# Varying a nanobody against a Pneumocystis yippee-like protein

The target is a yippee-like protein from Pneumocystis, or possibly one domain of it.

Target sequence: MKEVSLKDFNSYFCICGEYSLSISTDLKNLPKRQYDNALIVNKTKHTFRITFIKQPEPLILERENGYEKRWMYTCRRCELWLAYELQGVETAKNYLYIISKALISEPFAIS

Starting nanobody: DVQLQASGGGSVQAGGSLRLSCVASQNIDSFFYIGWYRQVPGSQRERVALIYGDEKGYAGSVEGRFTISRDNAKNSIYLQMNNLKPEDSAVYYCRANDGNSYWGQGTQVTVSS

Co-folded model of the target and the binder:
Amino acid sequence: MKEVSLKDFNSYFCICGEYSLSISTDLKNLPKRQYDNALIVNKTKHTFRITFIKQPEPLILERENGYEKRWMYTCRRCELWLAYELQGVETAKNYLYIISKALISEPFAIS
Amino acid sequence: DVQLQASGGGSVQAGGSLRLSCVASQNIDSFFYIGWYRQVPGSQRERVALIYGDEKGYAGSVEGRFTISRDNAKNSIYLQMNNLKPEDSAVYYCRANDGNSYWGQGTQVTVSS
Repeated sequence: MKEVSLKDFNSYFCICGEYSLSISTDLKNLPKRQYDNALIVNKTKHTFRITFIKQPEPLILERENGYEKRWMYTCRRCELWLAYELQGVETAKNYLYIISKALISEPFAIS
Repeated sequence: DVQLQASGGGSVQAGGSLRLSCVASQNIDSFFYIGWYRQVPGSQRERVALIYGDEKGYAGSVEGRFTISRDNAKNSIYLQMNNLKPEDSAVYYCRANDGNSYWGQGTQVTVSS
């Protein structure tokens, strides 16, 4: 099994400062969902660790041409929306969608 | 310090309507999200409706019956609740998040059959 050092991971934090995501690529390298520019994590292609909490019930989001059902993930500290999935467990794709606006790469660099 | 003042609760019969209001001490656009939660005694607070940027999100149990809206000039959001059901009875809370979480005082909604 290949050992991955902390140097090979990029860590990201909720804008509130809470550690939220470590992933084996830079978020800038991820493809973007055209609909809302969410960053697309293929769970089979990337090693990652998350602390944000999947909510058990989906939200129904209004769109110009219909509705979209999302299972939201919230920051474990401040409950800001950090990510979502589009489908339930049985039909789950291997994708996690990251709301990049809510994440920062350095909790102290913002100051 | 962010303050949220919720109002508009009351008693109605099933099928009725109510409109909740929440006035914030700062502009609605200063929050990453703002909206409504509700709580039945003995249960956890649950999300009902939220405004996040240009998007509005609803719990499945209220979609199609409740409408969230905003008035930036009054620093206010509203929850129009139509076709109310007994299971909608709860204390409703206004909540906002700007990186810190803020809660208003609850307003009681009671729907009788």

The site combines a strand carrying target I60 and E62, nearby R70, and a loop running from C78 to W81. Both chains are numbered sequentially, without an antibody numbering scheme. All structures and changes in binding are computed, and none has been checked by measurement. Each variant is compared with the baseline, the best design so far.

## Y33F/Y58D/S101V

Y33F/Y58D/S101V scores below the starting design and has no reliable pose. In the binder's CDR1, Y33 packs against target E79 and L80 and hydrogen-bonds to the E79 backbone, and phenylalanine lacks its hydroxyl. D58 may also bring unwelcome negative charge near target E62. Binder S101 only grazes the site.

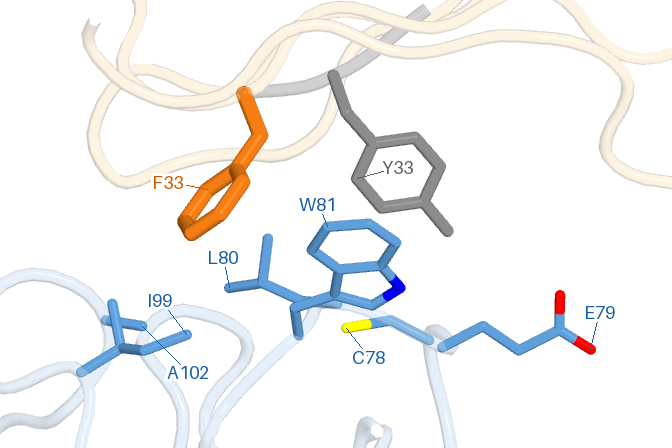
Y33F beside target E79, L80 and W81, with the old side chain gray, the new one orange and target residues blue. Throughout, dashed lines are the polar contacts of just the one model drawn; the description keeps to bonds found in a majority of the models.

## Y52I/N97E

With Y52I/N97E, the modelled interaction gets weaker and the placement becomes uncertain. Isoleucine removes the CDR2 ring that rests on target W81. In CDR3, glutamate replaces an amide that hydrogen-bonds to the target's C78 backbone, and it cannot normally donate such a bond.

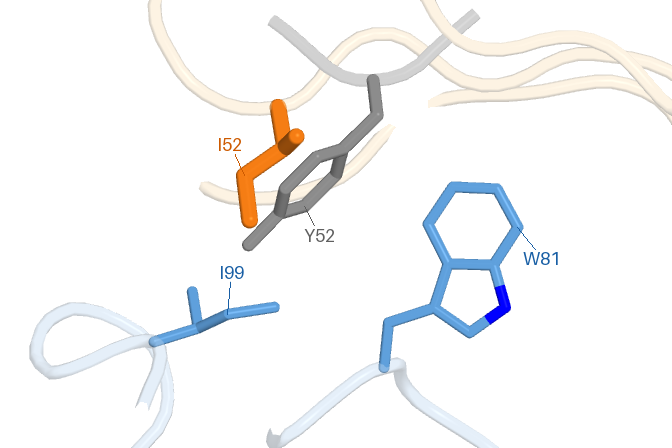
Y52I near target W81 and I99.

## F32I/Y58N

F32I/Y58N is inferior by the score, with no dependable pose. Binder F32 lies against target I15 and L80, while Y58 lies against E62. Both replacements are smaller and may cover less surface. The bond from position 58 to target I60 joins two backbones, so it needs no particular side chain.

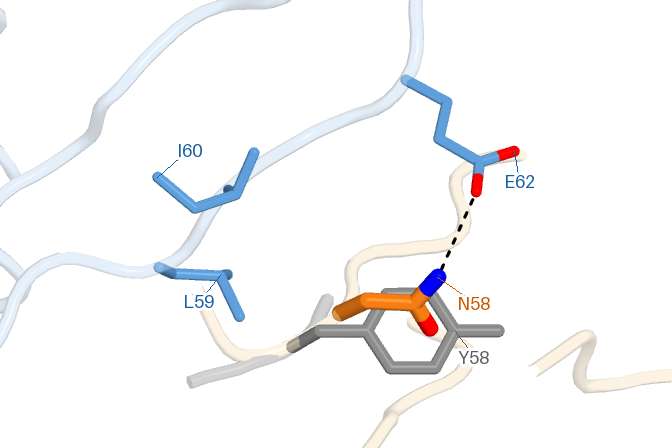
Y58N alongside target L59, I60 and E62.

## Y33K/Y58F/N97L

The predicted effect of Y33K/Y58F/N97L is negative, and the complex is poorly defined. Lysine might pair with target E79, but it gives up the ring that packs on L80. Leucine has no side-chain donor for the target's C78 backbone.

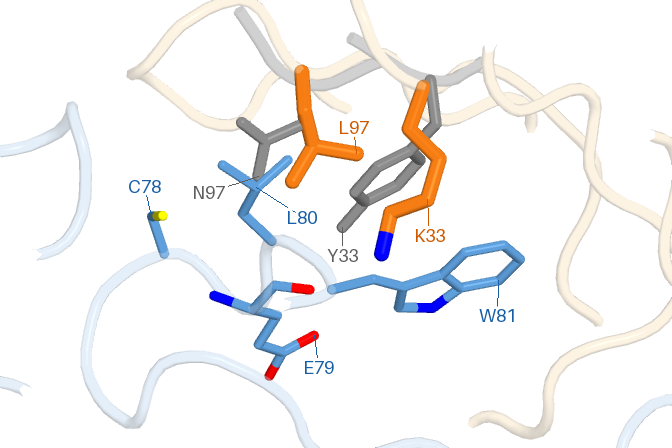
Y33K and N97L, laid onto the earlier design's pose, near target C78, E79 and L80.

## Y33R/Y52L/N97I

Y33R/Y52L/N97I is expected to be a weaker binder, and no convincing pose emerges. It removes two rings and an amide that all engage the target's C78–W81 loop, so any of the three losses could matter.

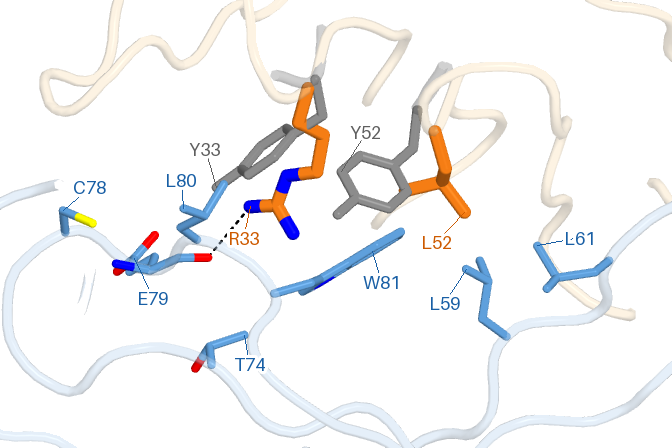
Y33R and Y52L by the target's C78–W81 loop.

## Y52R/K56S/N97S

Y52R/K56S/N97S scores below the baseline and cannot be placed with confidence. Arginine puts charge where tyrosine meets target W81, and serine at 97 may be too short to reach C78. Binder K56 bonds to target E62 through its backbone, which serine could also do.

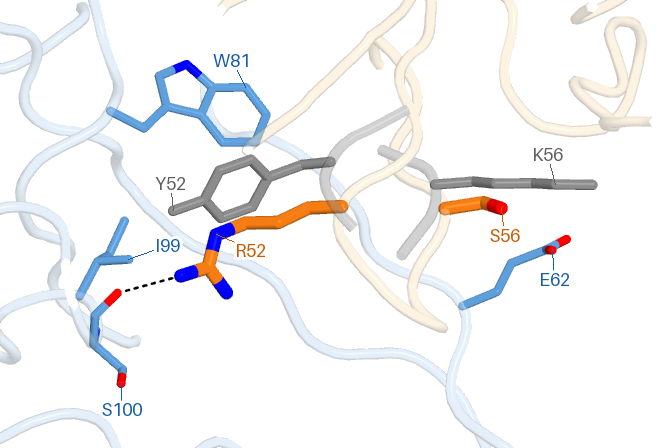
Y52R and K56S with target E62, W81 and I99.

## F32Y/R95Q

F32Y/R95Q leaves the predicted binding about unchanged. Y32 keeps the packing on target I15 and L80. Q95 loses arginine's salt bridge to target E79 and its bond to C78, while the binder's framework R47 gains a hydrogen bond to the E79 backbone, perhaps compensating. The starting design remains the baseline.

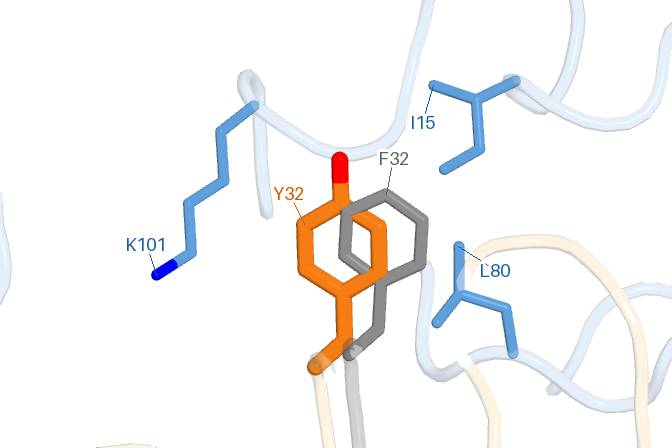
F32Y next to target I15, L80 and K101.

## Y33R/Y52R/G99T

For Y33R/Y52R/G99T, the modelled interaction gets weaker, leaving no trustworthy pose. Two charged side chains replace rings on the greasy surface of target L80 and W81. Threonine may also restrict CDR3, where glycine brushes target I15, C16 and C78.

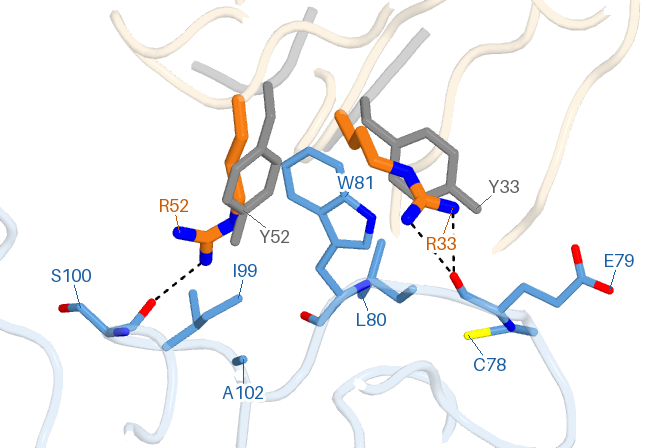
Y33R and Y52R around target E79, L80 and W81.

## G53E/N97M/D98N

G53E/N97M/D98N is inferior by the score, and its position on the target is unresolved. Binder G53 and D98 make no lasting contact. The one evident loss is the N97 amide that bonds to target C78, though replacing glycine could also strain CDR2.

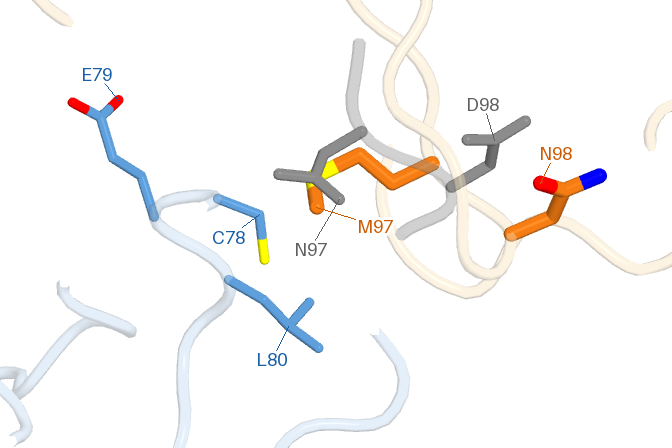
N97M and D98N near target C78, E79 and L80.

## Y52K/Y58F/G99Q

The predicted effect of Y52K/Y58F/G99Q is negative, again without a credible pose. Lysine removes the ring on target W81, phenylalanine drops a hydroxyl near target E62, and glutamine adds bulk to CDR3. Their separate effects are unknown.

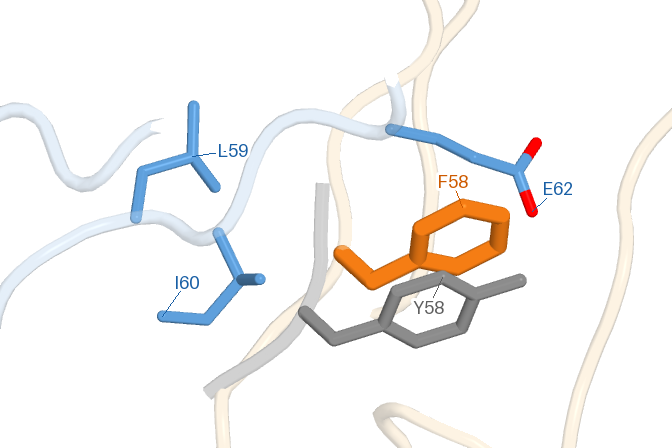
Y58F beside target L59, I60 and E62.

## F32L/L50M

F32L/L50M scores above the baseline. L32 still packs on target I15 and L80, and M50 in CDR2 still packs on W81, which binder Y33 now reaches too. These conservative hydrophobic swaps may allow a snugger fit, although the contacts change little. Both are carried forward.

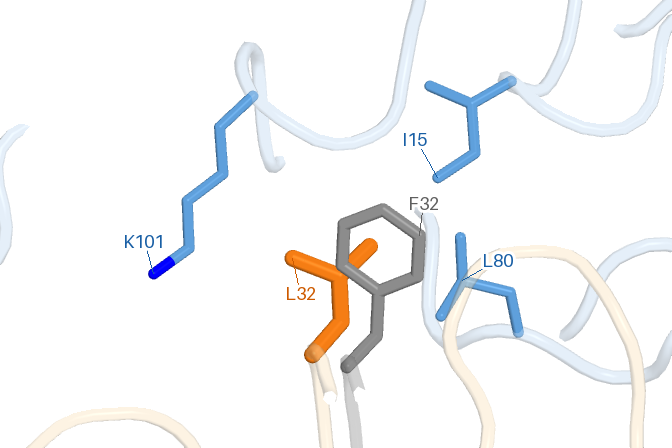
F32L facing target I15, L80 and K101.

## L32F/Y58V/D98R

L32F/Y58V/D98R is expected to be a weaker binder than the new baseline, and its pose is uncertain. In that baseline, Y58 both packs against and hydrogen-bonds to target E62, and valine has neither the reach nor the hydroxyl. R98 also reverses a binder charge near target I15.

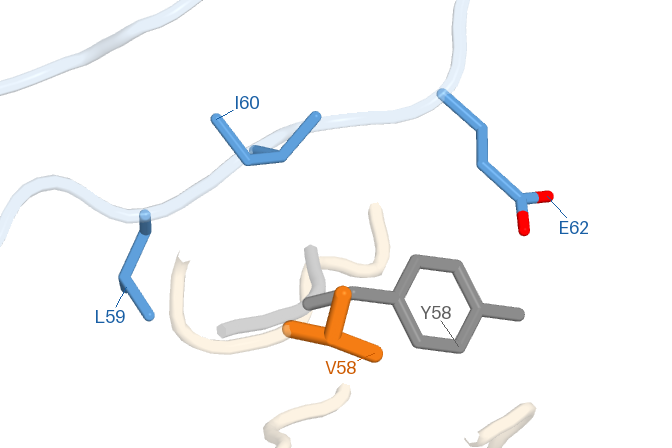
Y58V by target L59, I60 and E62.

## L32F/Y33Q/I34T

With L32F/Y33Q/I34T, the modelled interaction gets much stronger. Q33 keeps the packing on target L80 and W81 and trades tyrosine's bond to the E79 backbone for one to the W81 backbone. A slim, neutral amide may suit this spot. F32 now also reaches the helix at target K101 and A102, while T34 makes no stable contact.

Binder Y52 gains a bond to target R70, but K56 and Y58 lose theirs to E62, and N97 loses its bond to C78. No mutation can take sole credit, and all three enter the baseline.

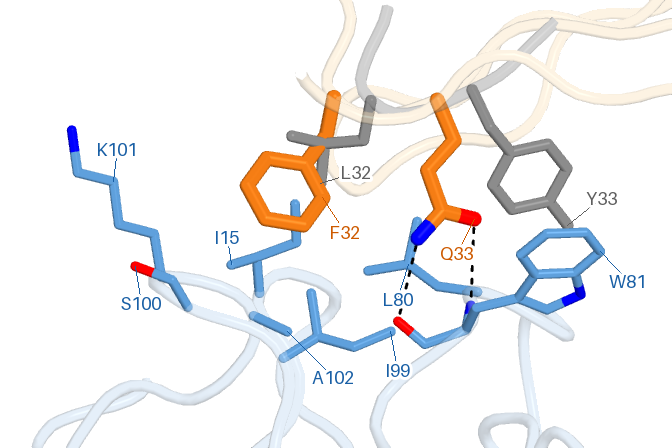
L32F and Y33Q among target L80, W81, K101 and A102.

## F32L/G57F/D98S

F32L/G57F/D98S is far superior by the score. In CDR2, where glycine merely skims the target strand, phenylalanine packs against target L59, L61, R70 and W81. Covering this largely hydrophobic patch is a plausible source of the gain, though the mutation is not tested alone. L32 keeps its contacts except target I15, which S98 still only grazes.

Binder Y52 switches its bond from target R70 to the W81 backbone. Binder E55 loses a salt bridge to target R63 and gains a bond to Y35, and binder R47 bonds to target Q55. This variant becomes the baseline.

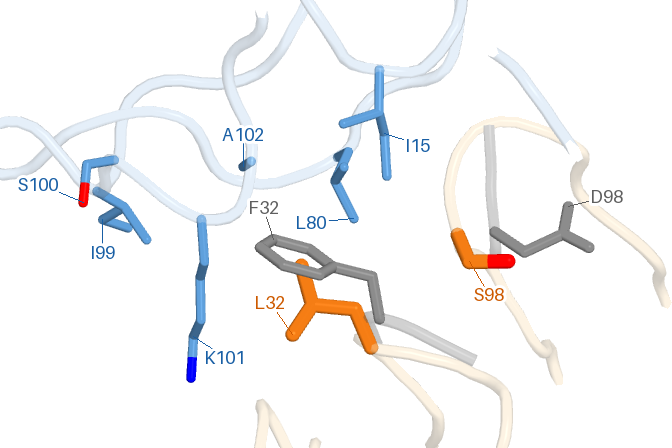
F32L and D98S near target I15, L80, K101 and A102.

## F57I/A59W/G99L

The predicted effect of F57I/A59W/G99L is strongly negative, and no reliable pose remains. Isoleucine probably cannot cover the patch that binder F57 spans. Tryptophan and leucine add bulk where small residues sit beside target L59 and C78, respectively, and may crowd the interface.

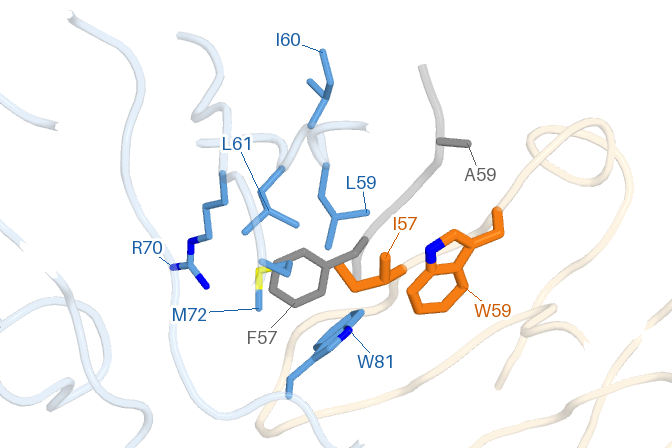
F57I and A59W against target L59, L61, R70 and W81.

## G53A/E55S/F57W

G53A/E55S/F57W scores far below the baseline, and the pose shifts. W57 still packs on target L59, L61 and W81 but loses R70. S55 keeps the bond to target Y35 and adds one to the E62 backbone, but forfeits the R70 salt bridge. A53 makes no steady contact, and binder L32 leaves target L80 and A102. The larger ring, the lost charge or a stiffer CDR2 could be responsible.

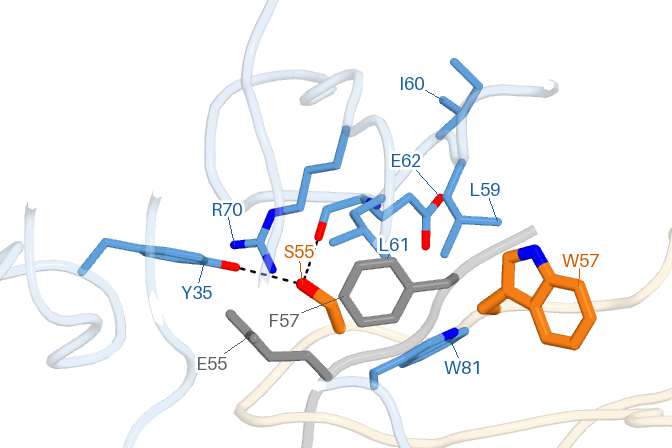
F57W and E55S with target Y35, L61, R70 and W81.

## What the target favors

The best design carries F32L/Y33Q/I34T/L50M/G57F/D98S. It has a confidently modelled interface and is expected to bind far more strongly than the start.

Final nanobody: DVQLQASGGGSVQAGGSLRLSCVASQNIDSFLQTGWYRQVPGSQRERVAMIYGDEKFYAGSVEGRFTISRDNAKNSIYLQMNNLKPEDSAVYYCRANSGNSYWGQGTQVTVSS

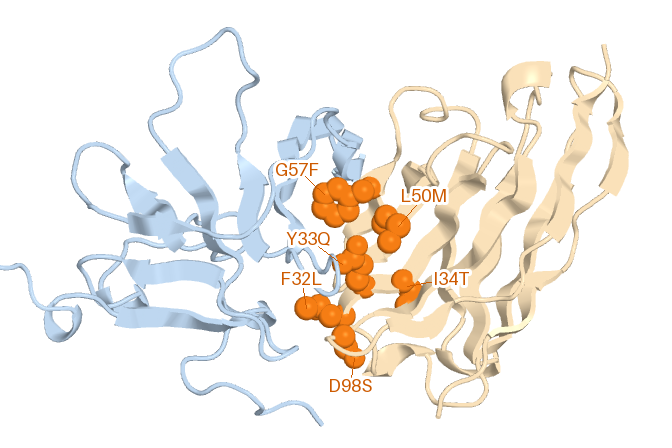
The final complex, with the target pale blue, the binder pale orange and side chains that differ from the start as orange spheres.

The predictions favor surrounding target L80 and W81 with uncharged side chains: leucine or phenylalanine at binder position 32, glutamine at 33, methionine at 50 and tyrosine at 52. Q33 and Y52 also hydrogen-bond to the W81 backbone. Phenylalanine at 57 extends the packing to target L59, L61 and R70.

Polar contacts border this core. Binder E55 pairs with target R70, the backbones of K56 and Y58 bond to target E62 and I60, and N97 bonds to C78. Binder R95 pairs with target E79, although one variant loses that bridge at no net predicted cost.

The predictions argue against positive charge at binder positions 33 and 52, swapping F57 for isoleucine or tryptophan, and replacing Y52, Y58, N97, G53 or G99. These mutations always come in combinations, so each warning is an inference.